Side-chain replacements in a nanobody directed at a SnoaL-like domain

The target was a SnoaL-like domain-containing protein from Exidia glandulosa HHB12029: MATAIQAALQVFIDAYARGDITPLCTLFAPEFEIELLPKSMNVVPRNKEEYLSWIRGVLSTFRDGQLEVVELIEAPDSRKGTVHTRSYDTALANGTPHMEYIWIITFDETLNKIVHVKEFFDSGLHVRLREQGLVVQD

The starting binder was a nanobody, numbered here sequentially along its chain: QVQLQESGGGLVQAGGSLRLSCVASGRGFAFLVVVWFRQAPGKERKFVAAIEEWVEYYAESVKGRFTISRDNAKNTVHLQMNSLKPEDTAVYYCHSWYPSGDEDYWGKGTQVTVSS

This is the structural model for those sequences.
């Protein structure tokens, strides 16, 4: 039997593959929040509506979208899971570009809804700009 | 391959506003990091603003005056420039890359001229 987090990840995988956001709308609790890390980026958390609007935009850019689950670490006693993911579009030629994330997912008491996500993403922008001899925000 | 096309430059009086657009060809636009640079004649190219996913970055000299945003449905990044000053006069370029990729892409630039 699939765990709550395995079932949730399958919803994400299917959304990327089919461009169908509807199951994601029912997966998130009304009080859902997503927080971007590292904290030094100082990004205000987004609510359910803001995040779904973002994801709808992401899905619209894909032809053959995929979400790869690289590693899953489950903590059922805490209603949490940590997952290493990569997202990419396999229709892109040659060395398929991807985004890479660590997600820490927290469920509600029923295990049916996601209430919180912490997302670490690739923050290599500053390194890239410094290698080009350019200055980014002090 | 990604091709970038800037538009929206022009002549404007100090205190005025302009909105630049950078349209990207290709797929996976949501994965692109997009950066605006500017270059005044005889000067080095300078960072203006960047967007990675929904995270916005600004040079100190433009904070509070410029806003970067993206419209993934249209493969477009915008730079809204308010309270323009003569020192904002430059050719503005968009530059982008995929975080996982080895290649980067440059537009041809759009001229912004701010008269006093």

The target site comprised a helical stretch bearing Trp54, Val58 and Thr61, another bearing Gly124, Leu125 and Arg128, strand residues including Asp89, Met99 and Glu119, and loop residues including Phe62, Arg63 and Pro97. All structures and outcomes came from prediction, and binding was never measured. Each variant was made from, and compared with, the best design so far, termed the template. Replacements always refer to the binder.

(1) Val55His altered CDR2 of the starting design, which could not be placed reliably on the target, so Val55 had no assignable contacts. The variant ranked about the same. Its placement was equally uncertain, and the template was retained.

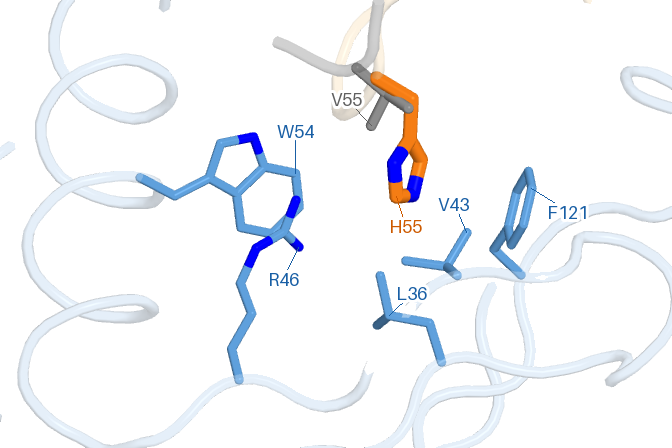
Val55His near target Leu36, Val43, Arg46, Trp54 and Phe121, with the old binder laid onto the new pose (old side chain gray, new orange, target blue). These views use one predicted model apiece and draw its polar contacts as dashes; some don't hold up in repeat predictions, and the text doesn't count them.

(2) Glu53Arg/Ser100Asn changed one residue in CDR2 and one in CDR3, again without known contacts. The variant outperformed the template in silico and replaced it. A defined pose emerged, in which Arg53 lay against target Trp54 and Phe121 and formed a salt bridge with Glu119, while Asn100 rested on target Pro97. Arginine plausibly suited a patch combining aromatic rings with an acid, but either replacement could have driven the gain.

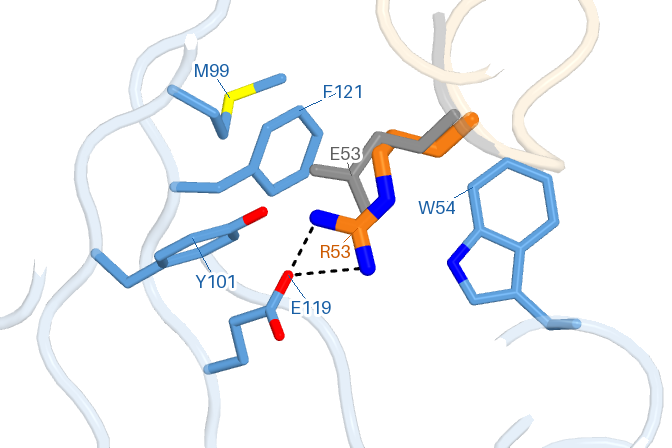
Glu53Arg with target Trp54, Met99, Tyr101, Glu119 and Phe121.

(3) Ala30Gln lengthened a CDR1 residue that touched target Trp54 and Val58. The ranking was essentially unchanged, and alanine was kept. Glutamine met target Val58 and Phe62 instead, and binder Trp97 lost its packing against target Gly124. The position apparently had room for a longer side chain, though this polar one merely exchanged contacts.

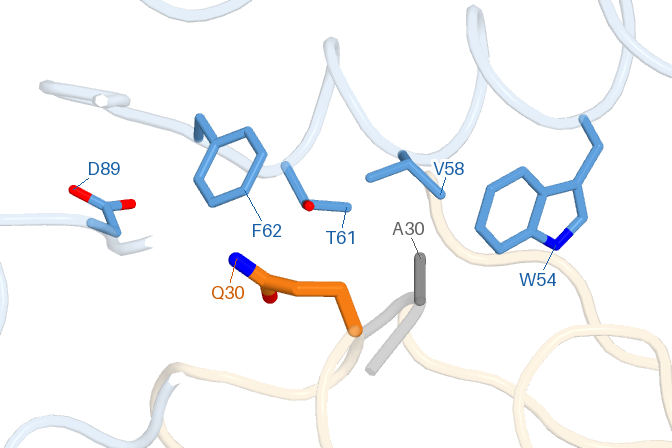
Ala30Gln with target Trp54, Val58, Thr61, Phe62 and Asp89.

(4) Phe29Ile replaced a CDR1 ring that leaned on target Thr61 with a branched aliphatic group. The variant was predicted to bind worse and was discarded. The model no longer settled on a pose. So modest a contact hardly explained this, and the phenylalanine may also have supported the shape of its loop.

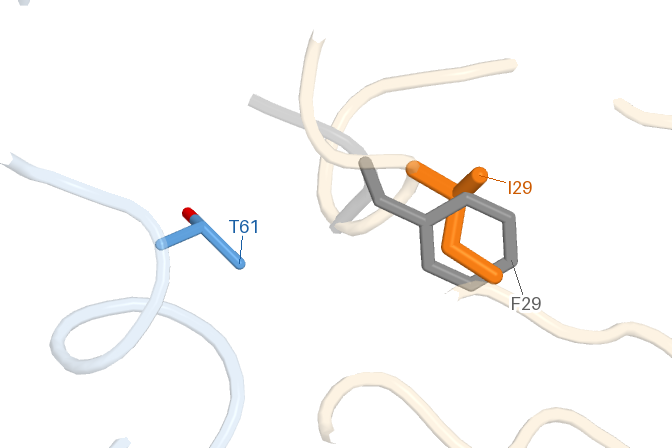
Phe29Ile with target Thr61.

(5) Phe31Trp enlarged the CDR1 ring that sat against target Phe62 and Met99. Predicted binding held level, and the template stood. Tryptophan kept both partners and also reached target Ser87, Tyr88, Pro97 and His98. This patch seemed to accept either aromatic residue, and the broader contact brought no advantage.

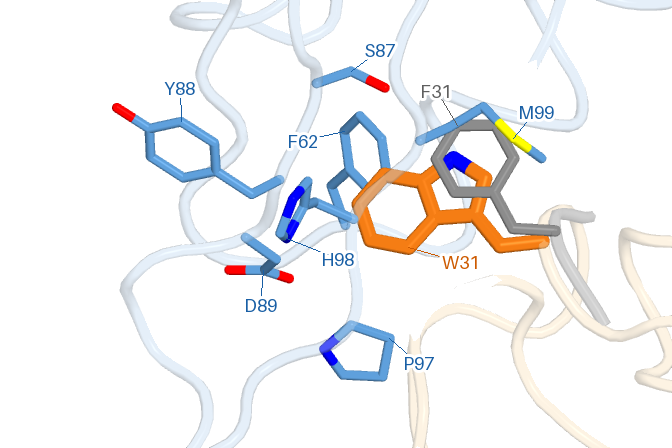
Phe31Trp with target Phe62, Ser87, Tyr88, Asp89, Pro97, His98 and Met99.

(6) Arg27Lys/Tyr98Leu spanned CDR1 and CDR3. Arg27 had lain along target Leu92 and Arg63, despite sharing the latter's charge, while Tyr98 had no persistent partner. The pair underperformed in silico and was dropped. No reliable pose remained. Lysine preserved the charge, so the cost may have come from losing arginine's flat guanidinium group, a structural role of the tyrosine, or both.

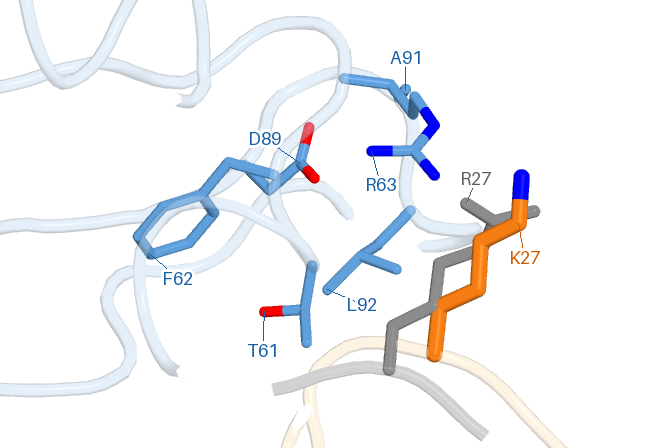
Arg27Lys with target Thr61, Phe62, Arg63, Asp89, Ala91 and Leu92.

(7) Phe31Leu/Tyr98Ala removed two rings, the first in contact with target Phe62 and Met99, the second without a consistent contact. The variant ranked worse and was set aside. Its position on the target was uncertain. Leucine may have covered the hydrophobic patch less well than an aromatic ring, but this variant and the previous one both lacked Tyr98, an equally possible cause.

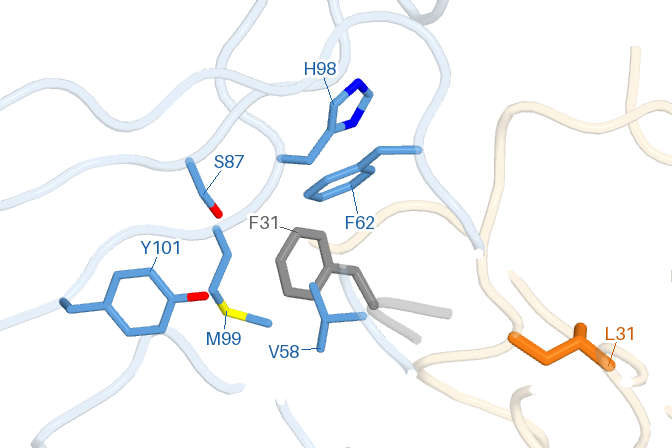
Phe31Leu with target Val58, Phe62, Ser87, His98, Met99 and Tyr101, the variant laid onto the earlier design's pose.

(8) Phe29Trp put a larger ring at the CDR1 position touching target Thr61. It was predicted to diminish binding, so phenylalanine stayed. The pose again became indeterminate. Since isoleucine had also fared worse, the position probably required phenylalanine's particular shape rather than hydrophobicity or aromaticity alone.

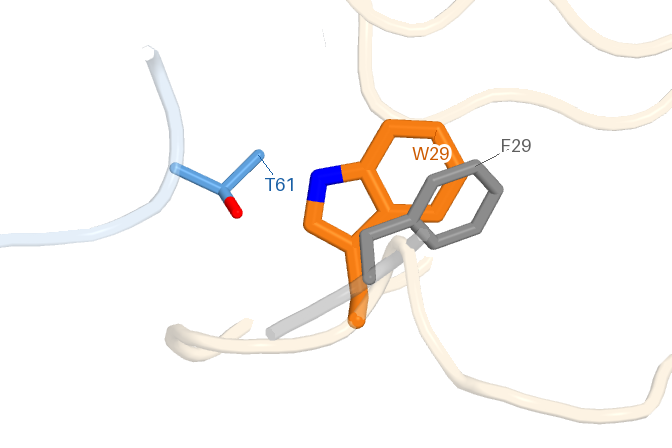
Phe29Trp with target Thr61.

(9) Arg53Glu/Trp97Phe restored the original CDR2 acid and shrank a CDR3 ring. Arg53 had contacted target Trp54, Phe121 and Glu119, while Trp97 had lain across target Gly124, Leu125 and Arg128, hydrogen-bonding to the Gly124 backbone. The variant ranked level with the template and was not adopted. Glu53 sat near the like-charged target Glu119, but packed against Trp54, Met99 and Tyr101 and hydrogen-bonded to the last. Phe97 kept only target Leu125 and Arg128. Elsewhere, binder Val55 gained target Phe121, and binder Glu52 lost a hydrogen bond to the Leu125 backbone, among other shifts. New contacts perhaps offset those lost, and the salt bridge appeared dispensable in this combination.

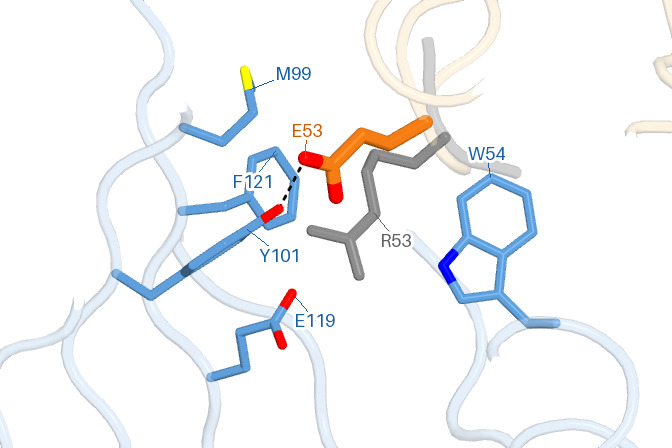
Arg53Glu with target Trp54, Met99, Tyr101, Glu119 and Phe121.

(10) Ala30Ile added nonpolar bulk where alanine touched target Trp54 and Val58. This replacement was predicted to boost binding and entered the template. Isoleucine retained both partners and added target Gly57, which binder Asn72 ceased to touch. Binder Phe31 and Phe47 also reached target Pro97 and Val135, respectively. A branched hydrocarbon probably fitted this hydrophobic helix face better than small alanine or polar glutamine.

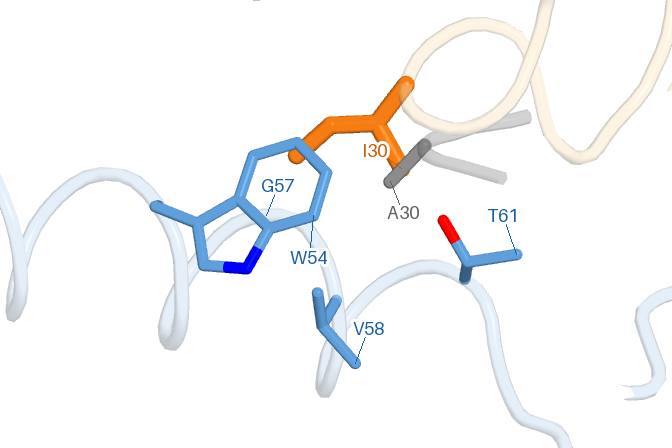
Ala30Ile with target Trp54, Gly57, Val58 and Thr61.

(11) Arg53Gly deleted a side chain that now packed against target Leu36 and Trp54 and paired with Glu119. The variant ranked far worse, and arginine was retained. No dependable pose was found. Because glutamate had been tolerated alongside Phe97, lost packing or a more flexible CDR2 was a likelier explanation than lost charge alone.

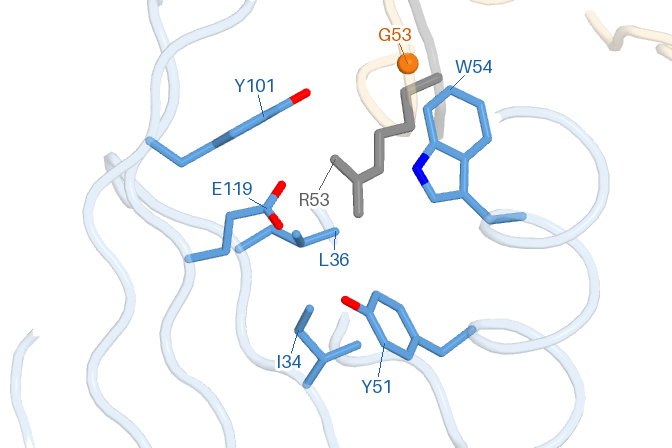
Arg53Gly with target Ile34, Leu36, Tyr51, Trp54, Tyr101 and Glu119.

(12) Arg27Phe/Asn100Val made two polar residues hydrophobic. In this template, Arg27 hydrogen-bonded to the backbone of target Ser60 and Thr61 besides touching Arg63 and Leu92, and Asn100 lay against target His98, bonding to its backbone. The variant was predicted to bind much worse and was abandoned. It could not be placed with confidence. Neither new side chain could form hydrogen bonds, a plausible cause, although their separate effects were unknown.

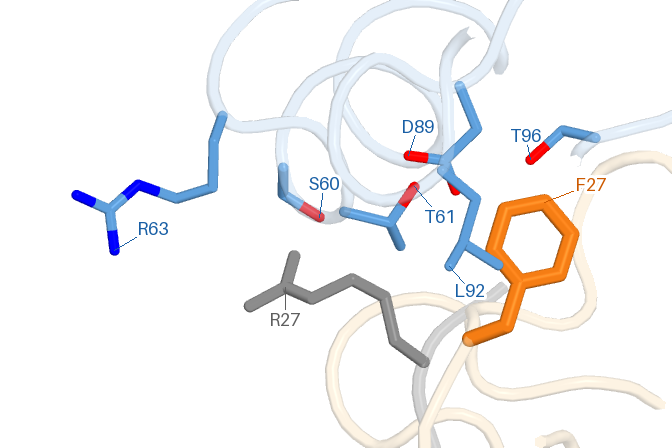
Arg27Phe with target Ser60, Thr61, Arg63, Asp89, Leu92 and Thr96.

(13) Arg27Trp/Arg53His exchanged two arginines for rings, one at the contact with target Ser60, Thr61, Arg63 and Leu92, the other at that with Leu36, Trp54 and Glu119. The pair underperformed by a wide margin in silico, leaving the template in place. Trp27 touched only target Leu92. His53 kept the packing, added target Phe121 and hydrogen-bonded to Glu119 in place of the salt bridge, while binder Phe31 lost target Pro97. The greater loss of contacts pointed to position 27, without proving it responsible.

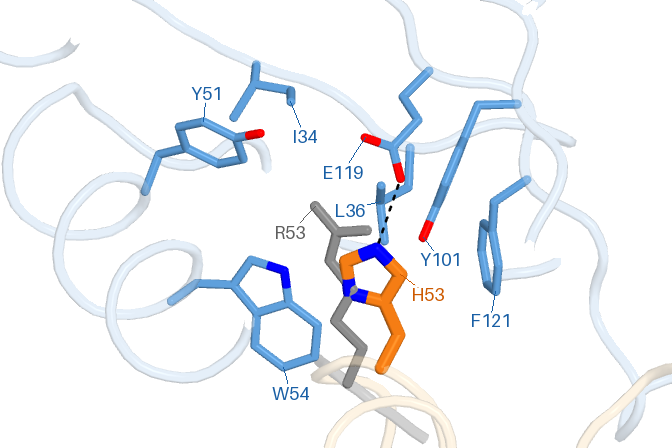
Arg53His with target Ile34, Leu36, Tyr51, Trp54, Tyr101, Glu119 and Phe121.

(14) Gly28Tyr/Glu56Ile replaced a CDR1 glycine that only grazed target Thr61 and a CDR2 glutamate with no lasting contact. The variant ranked better and became the template. Tyr28 spread over target Thr61, Asp89, Leu92 and Pro97 and hydrogen-bonded to Asp89, whereas Ile56 found no stable partner. Binder Ile30 gained target Thr61, Asn100 gained a hydrogen bond to target His98, and Pro99 lost target Met99. A ring with a hydroxyl suited this mixed surface and probably contributed, though it was never tested alone.

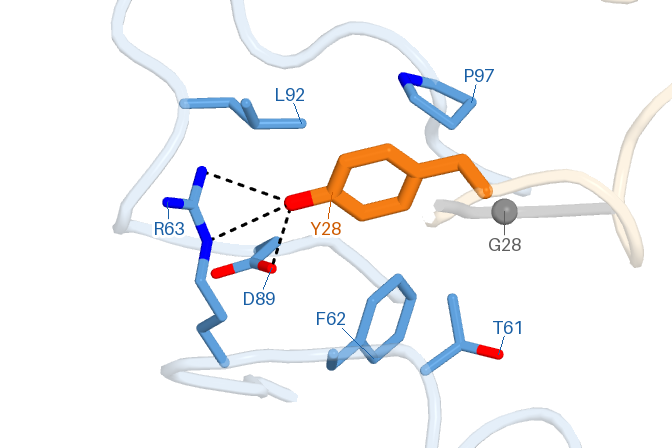
Gly28Tyr with target Thr61, Phe62, Arg63, Asp89, Leu92 and Pro97.

(15) Ile30Glu/Phe31Lys introduced adjacent charges into CDR1. Ile30 had covered target Trp54, Gly57, Val58 and Thr61, and Phe31 had covered Val58, Phe62, Pro97 and Met99. The pair was predicted to diminish binding sharply and was not kept. The defined pose disappeared, probably because charged groups are costly to bury against a largely nonpolar surface.

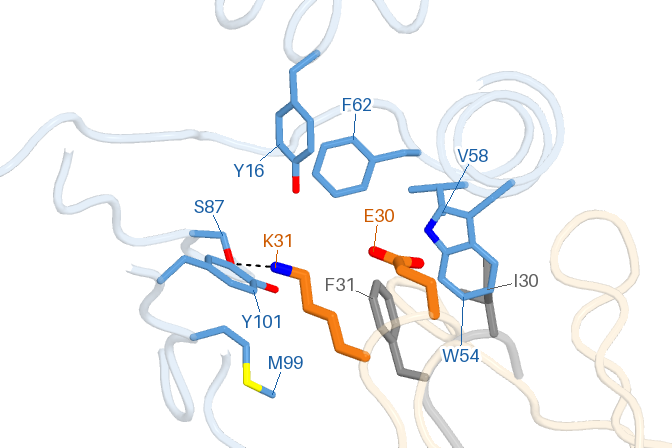
Ile30Glu/Phe31Lys with target Tyr16, Trp54, Val58, Phe62, Ser87, Met99 and Tyr101.

The best design overall was variant 14, which carried Gly28Tyr/Ala30Ile/Glu53Arg/Glu56Ile/Ser100Asn, had a confidently predicted interface and ranked far better than the start: QVQLQESGGGLVQAGGSLRLSCVASGRYFIFLVVVWFRQAPGKERKFVAAIERWVIYYAESVKGRFTISRDNAKNTVHLQMNSLKPEDTAVYYCHSWYPNGDEDYWGKGTQVTVSS

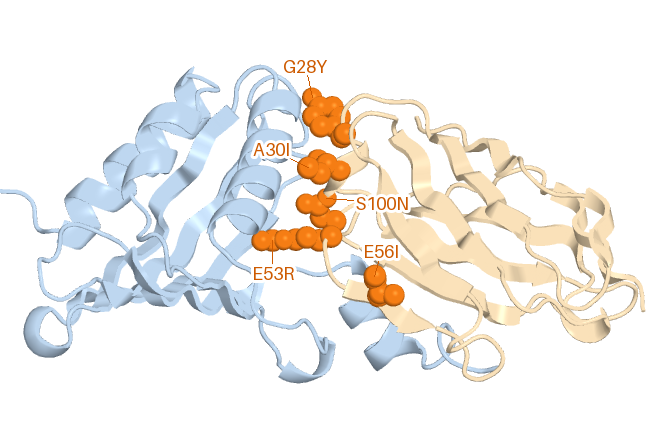
The final complex, with the target pale blue, the binder pale orange and side chains that differ from the start as orange spheres.

In CDR1, the predictions favored a branched hydrophobic residue at position 30 against target Trp54 and Val58, and an aromatic ring at 31 against target Phe62 and Met99. They also favored phenylalanine at 29 and, on evidence from paired replacements only, arginine at 27 by the target Thr61 backbone and tyrosine at 28 by target Asp89.

In CDR2, they favored a substantial side chain at 53, with arginine able both to pack on target Trp54 and to pair with Glu119. Binder Trp54 and Val55 covered the largely hydrophobic surface around target Val43, and binder Glu52 hydrogen-bonded to target Ser123, Gly124 and Leu125, although these contacts were not individually probed in the defined pose. In CDR3, the preferred design placed an aromatic residue at 97 on target Leu125 and Arg128, a hydrogen-bonding residue at 100 by target His98, and Asp104 in a salt bridge with target Arg128.

The predictions disfavored glycine at 53, isoleucine or tryptophan at 29, and charges at 30 and 31 together. Every variant lacking Arg27 or Tyr98 also ranked worse, though always with a second replacement present.